# Substitutions in a minibinder against a ketosteroid isomerase-like protein

The starting design was an 84-residue helical minibinder that lay with helices 1 and 3 against a largely hydrophobic, strand-rich surface of its target, a ketosteroid isomerase-like protein from Hyphomicrobiales.

Target sequence: MKQWFERMGRVFPKLHIDIEQVEVTGWPWNTTVFVKWRANARLLDGQSSYVNRGVHVFKLRWGKVYSIEEYFDSQAAERSLAIQARAGLDEAAAGPIVS

Starting design: MSMLEFVIQILESAIDKLRRALRRSSDGSSSNVKAAALMIKWGESLLEYAKKHGDDDDDEEEIISALLNAVRYLSYFYKKVEKQ

Co-folded model of the target and the binder:
């Protein structure tokens, strides 16, 4: 659950997330929360920016989260990770981010 | 940014959305408006708790679930207030 966010926090130290929309559907025993977001960060080369957007889908059962699905632009993430890896960040050199 | 921090922002957004809907409401005495105001106060207390105690790994998943459950209640009252 925490691996992607903790890695992103180390790779993009000033990552900013903007929550654009939150929608909730379903019933108390099977609830789905959709979150549309945008992300931006200045990269270590001082000239480039990471820009992304995506959706998180949280599923709850009786008030407890049991599933998290993440959808985002993986090519934008890979391009930005490559730039950070040139700047010497070991975690940016890890494999592609998957949702 | 951690998953907890991300979910905190989600709840903050939901509270702000409901608060704006309450400011637009012309019937401040309706039961839905009163309930929504109480849910905002409860959501704000939950945010304070999560920001203060979110470092405890044993509680993080439970705190995340509580925050998203609060988002569910706030979304419900947003729809009620918006339609009246």
């Amino acid at each position: 659950m925490k691996q992607w966010f903790e890695r992103m926090g180390r790779v993009f130290p000033k990552l900013h997330i903007d929550i654009e929309q939150v929608e909730v559907t379903g019933w108390p025993w099977n609830t789905t929360v959709f979150v549309k977001w945008r992300a931006n960060a200045r990269l270590l080369d001082g000239q480039s920016s990471y820009v992304n957007r995506g959706v998180h889908v949280f599923k709850l059962r009786w008030g407890k989260v049991y599933s998290i699905e993440e959808y985002f632009d993986s090519q934008a993430a890979e391009r930005s990770l490559a730039i950070q890896a040139r700047a010497g960040l070991d975690e940016a050199a890890a494999g592609p981010i998957v949702s | 940014m951690s998953m907890l921090e991300f979910v905190i922002q989600i709840l903050e957004s939901a509270i702000d959305k409901l608060r704006r809907a309450l400011r637009r409401s012309s019937d401040g005495s309706s039961s839905n408006v009163k309930a929504a105001a109480l849910m905002i106060k409860w959501g704000e207390s939950l945010l304070e708790y999560a920001k203060k105690h979110g470092d405890d790994d044993d509680d993080e998943e439970e705190i995340i679930s509580a925050l998203l459950n609060a988002v569910r209640y706030l979304s419900y009252f947003y729809k009620k207030v918006e339609k009246q």

On binder helix 1, M3, F6, V7 and I10 gathered around target F58. On helix 3, binder L68 met target F58, L60 and V65, while R72, S75 and K79 lined target V24. All structures and binding effects described here were computed and, however credible, were not measured. Each round modified the best design so far, termed the template.

## 1. V7→W and E60→W

With V7→W and E60→W, the variant was predicted to fall far behind the template. Binder V7 had contacted target F58, and E60 had formed a salt bridge with target K2. No reliable binding mode emerged. Tryptophan may have crowded the interface, but neither substitution could be singled out.

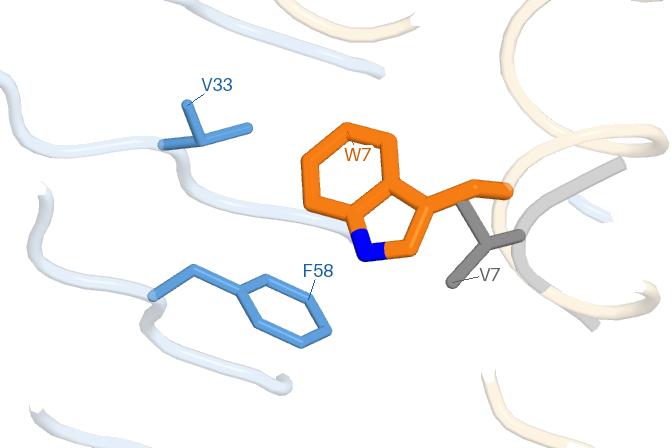
Binder V7→W beside target V33 and F58, with the old side chain gray, the new one orange and target residues blue. In every panel, a dashed line is a polar contact in that particular model; a bond that most other predictions lack is treated as absent in the text.

## 2. Q9→Y

The Q9→Y variant was modelled as binding less tightly than the template. On helix 1, glutamine had only grazed target I17 and I19, whereas tyrosine rested against both. The bridge from binder E60 to target K2 also disappeared. Closer contact was thus not sufficient, perhaps because the rigid ring fitted awkwardly.

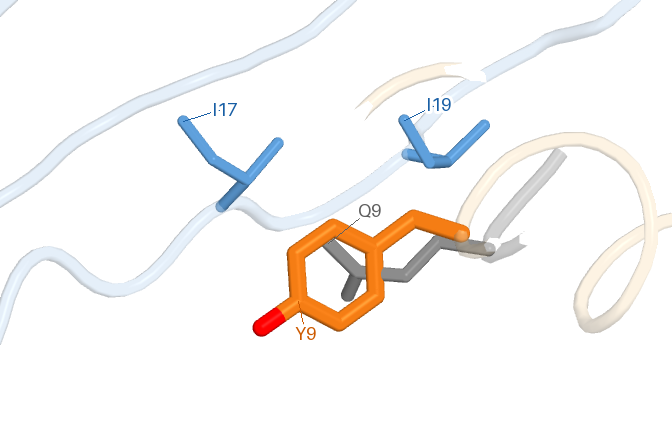
Binder Q9→Y with target I17 and I19.

## 3. L68→I

L68→I appeared to impair predicted binding. The helix 3 leucine had nestled against target F58, L60 and V65, but the variant could not be placed with confidence. Since isoleucine is equally large but branches nearer the backbone, shape or poorer helix formation was probably responsible.

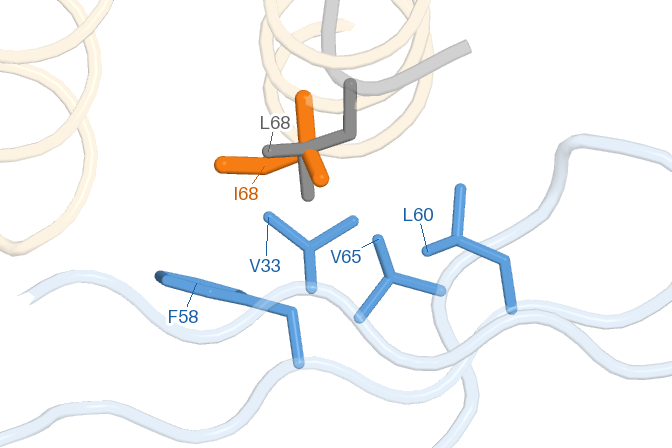
Binder L68→I with target V33, F58, L60 and V65.

## 4. E60→D

After E60→D, computed binding stayed about level, and the template was retained. The shorter acid on helix 3 scarcely reached target K2 and lost the salt bridge, suggesting that this ion pair contributed little.

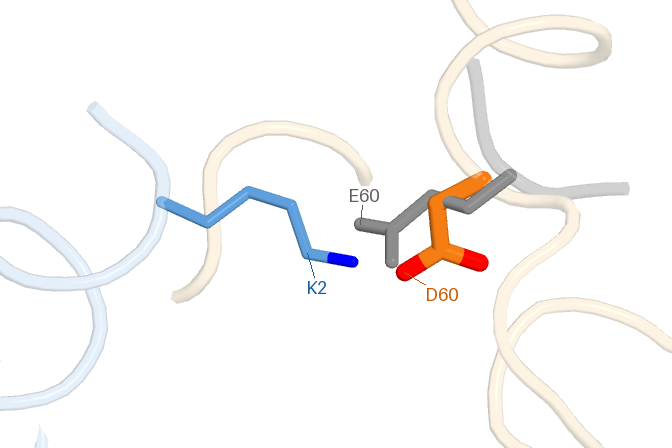
Binder E60→D with target K2.

## 5. V71→I

Introducing V71→I left the template as the better predicted binder. The helix 3 valine had brushed target V22, V24 and V33; isoleucine brushed only V22 and V24. Binder M1 and M3 gained contacts with target F5 and Q3, respectively, and binder E60 lost its salt bridge. These shifts did not clearly explain the decline.

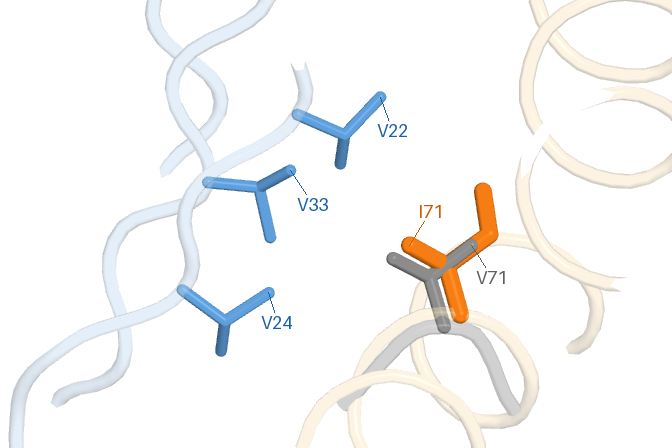
Binder V71→I with target V22, V24 and V33.

## 6. S65→N

The S65→N variant was expected to bind about as tightly as the template and was not adopted. Like serine, the helix 3 asparagine touched target K64 and hydrogen-bonded to the backbone of target V65. Binder L68 parted from target L60 without evident cost.

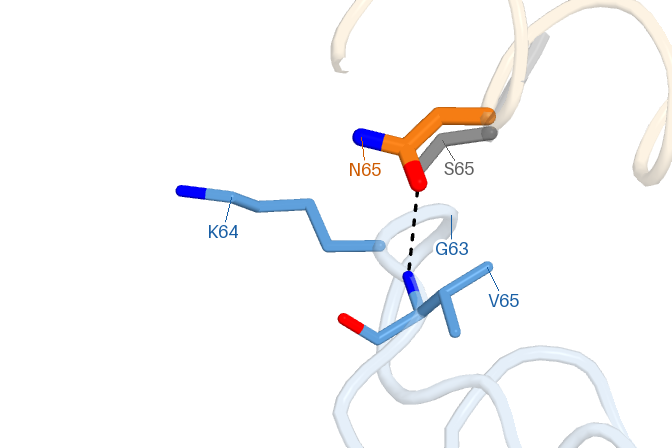
Binder S65→N with target G63, K64 and V65.

## 7. F6→A

F6→A appeared to weaken modelled binding severely. The helix 1 phenylalanine had occupied a pocket lined by target F5, I17, I19, W37, H56 and F58. The variant had no dependable docking arrangement, plausibly because a methyl group left this aromatic and aliphatic pocket mostly empty.

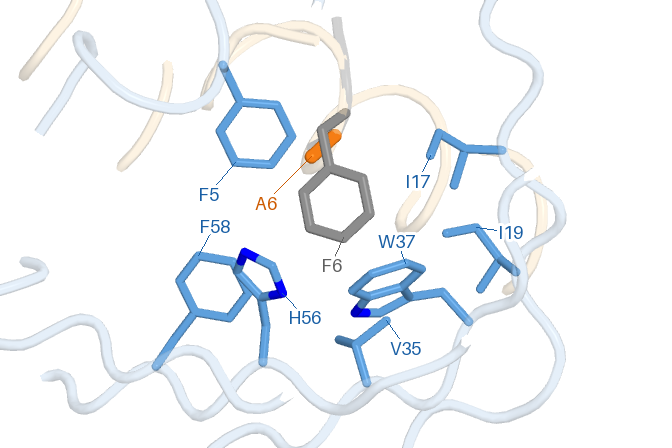
Binder F6→A, overlaid on the template's pose, with target F5, I17, I19, V35, W37, H56 and F58.

## 8. S65→D

With S65→D, predicted binding was essentially unchanged, and serine stayed. Aspartate preserved the contact with target K64 and the hydrogen bond to the target V65 backbone. Its negative charge brought no apparent benefit despite the nearby lysine.

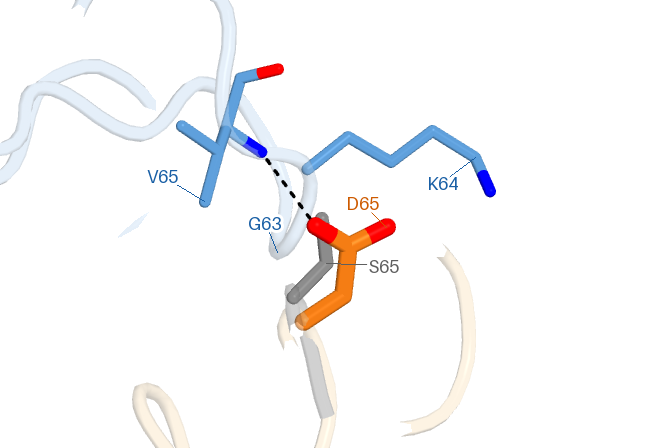
Binder S65→D with target G63, K64 and V65.

## 9. M3→L

M3→L yielded a design that roughly matched the template in computed binding and was not carried forward. Methionine, early in helix 1, had reached target F5, F58 and I68, while the shorter leucine kept only F5. The extra reach therefore seemed dispensable.

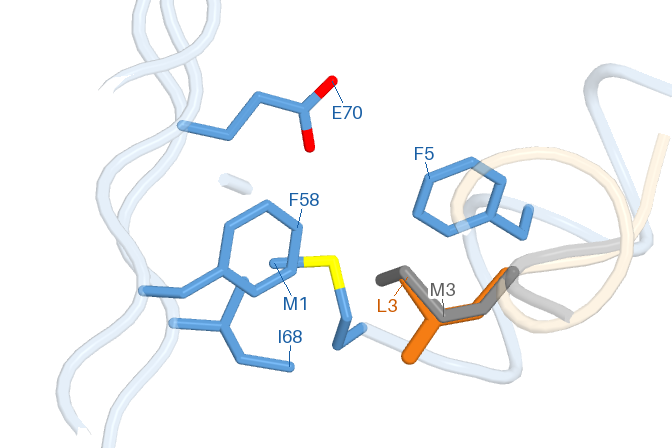
Binder M3→L with target M1, F5, F58, I68 and E70.

## 10. F6→I and N69→H

The variant combining F6→I and N69→H was predicted to bind far less tightly. Binder F6 had filled its pocket, whereas N69 on helix 3 had only skirted target L60 and G63. The new complex was too uncertain to assign contacts. Loss of the ring was a likely contributor, although the two effects were not separated.

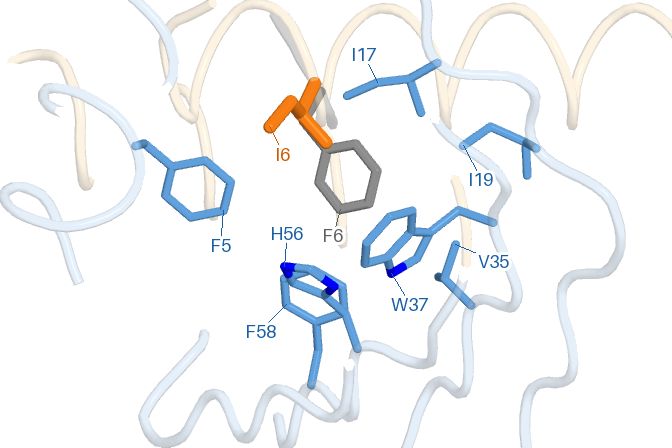
Binder F6→I with target F5, I17, I19, V35, W37, H56 and F58.

## 11. Q9→L

Q9→L appeared to improve predicted binding and entered the template. Leucine turned glutamine's glancing approach to target I17 and I19 into close packing. Tyrosine had reached the same residues yet fared worse, so a compact aliphatic side chain probably suited these isoleucines better.

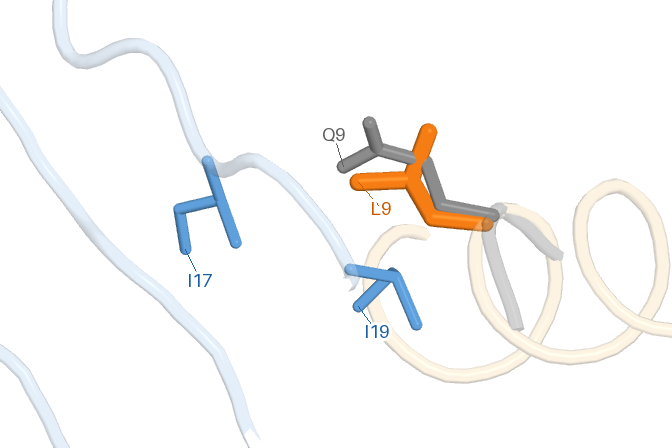
Binder Q9→L with target I17 and I19.

## 12. S2→I and F6→T

With S2→I and F6→T, modelled binding dropped sharply. Binder S2, in the opening loop, had hardly met target F5, and the variant's position on the target was unresolved. Small, polar threonine was presumably a poor replacement for the pocket-filling ring, though S2→I may also have contributed.

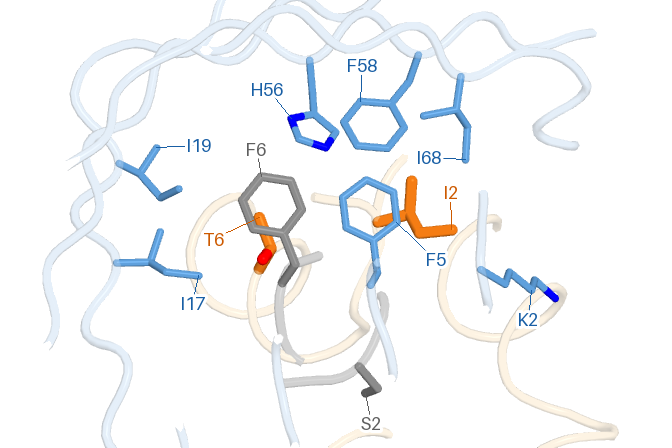
Binder F6→T and S2→I with target K2, F5, I17, I19, H56, F58 and I68.

## 13. W42→K

Once W42→K was introduced, the template was outperformed in predicted binding, and lysine was carried forward alongside L9. Neither residue at this helix 2 position consistently touched the target, so contacts did not explain the gain. Lysine may have suited the binder's own surface better.

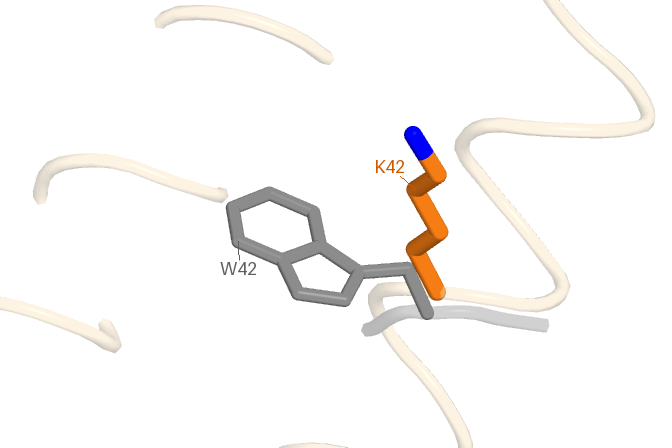
Binder W42→K, with no target residue near enough to be drawn.

## 14. L68→Q

The L68→Q variant was computed to bind much less tightly than the template. Leucine had covered target F58, L60 and V65, whereas glutamine gave no trustworthy complex. A polar amide was probably ill suited to this hydrophobic patch, where even isoleucine had fallen short.

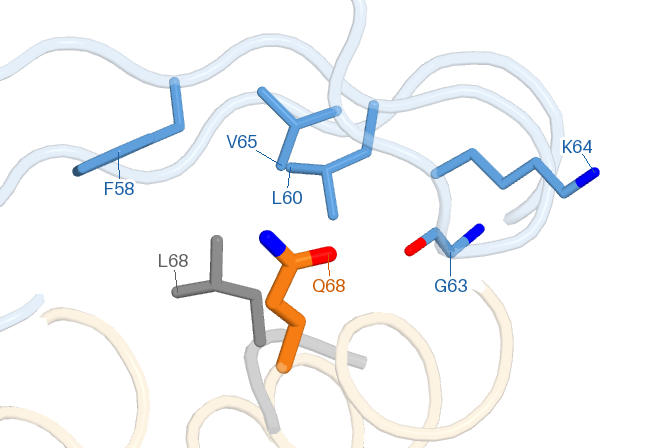
Binder L68→Q with target F58, L60, G63, K64 and V65.

## 15. I10→M

I10→M appeared to reduce predicted affinity greatly. On helix 1, methionine retained isoleucine's contacts with target I19, V35 and F58 but lost V22. Binder R72 also separated from target P28. The flexible, unbranched chain may have fitted this site less snugly.

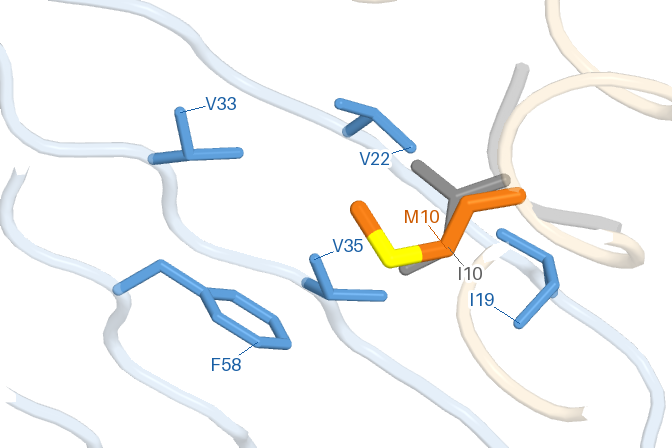
Binder I10→M with target I19, V22, V33, V35 and F58.

## 16. F6→Q

After F6→Q, expected binding fell steeply. The ring's packing around target F5, W37 and F58 gave way to an uncertain placement. Like alanine, glutamine lacked the broad nonpolar face that this pocket seemed to require.

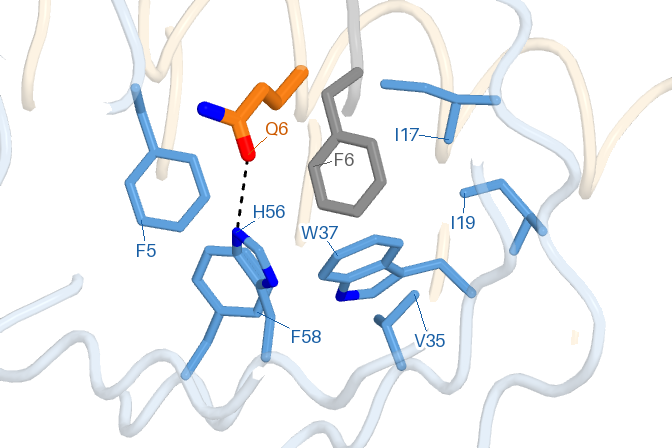
Binder F6→Q with target F5, I17, I19, V35, W37, H56 and F58.

## 17. D59→L and L68→F

With D59→L and L68→F, both on helix 3, the variant was predicted to surpass the template, and both were kept. Binder position 59 made no persistent target contact before or after. Binder F68 retained target F58, L60 and V65 and added V33, suggesting fuller coverage of the patch, although neither substitution was tested alone.

Elsewhere, binder M3 reached target V65, binder F6 reached target V35, and binder K17 formed a salt bridge with target E23. Binder V7 left target F58, and binder S65 lost its links to target K64 and V65.

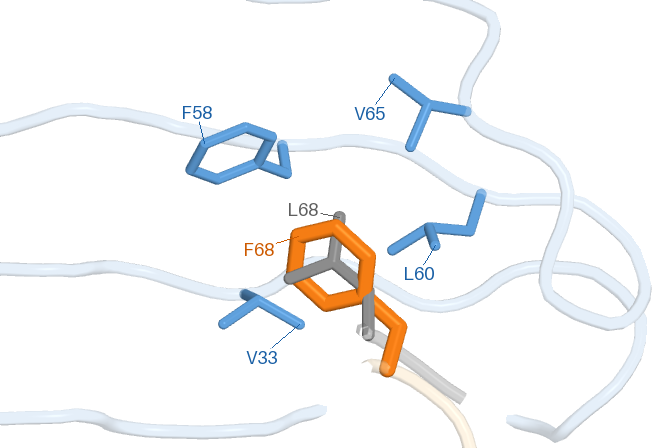
Binder L68→F with target V33, F58, L60 and V65.

## Final design and target preferences

The best design carried Q9→L, W42→K, D59→L and L68→F. It was predicted to bind far better than the starting design, with a confidently modelled interface.

Final sequence: MSMLEFVILILESAIDKLRRALRRSSDGSSSNVKAAALMIKKGESLLEYAKKHGDDDDLEEEIISALFNAVRYLSYFYKKVEKQ

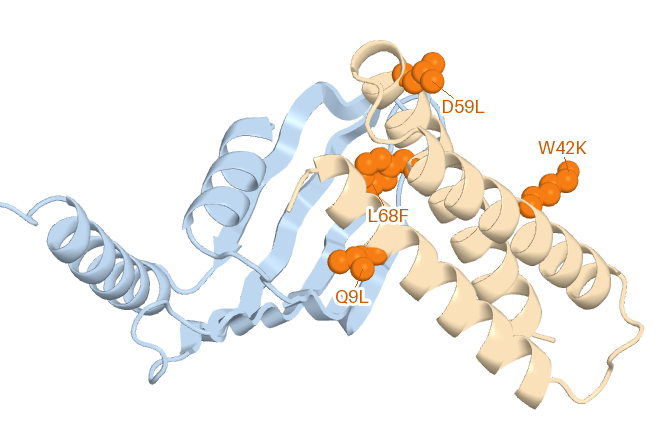
The final complex, with the target pale blue, the binder pale orange and side chains differing from the start as orange spheres.

The predictions favored a closely fitted hydrophobic face around target F58, carried by binder positions 6, 10 and 68. They preferred phenylalanine at 6 for the pocket beside target W37, and isoleucine at 10 against target V22 and V35. Position 68 took leucine or, in the best design, phenylalanine. Leucine at 9 extended this face over target I17 and I19.

Peripheral binder positions were more forgiving: 3 accepted methionine or leucine, 60 either acid, and 65 serine, asparagine or aspartate. Away from the interface, lysine was favored over tryptophan at 42.

The predictions argued against removing the ring at binder position 6 and against tyrosine at 9, methionine at 10, isoleucine or glutamine at 68, isoleucine at 71, and paired tryptophans at 7 and 60. Hydrophobic character alone was not enough, and the favored side chains also appeared to match the shape of their sites.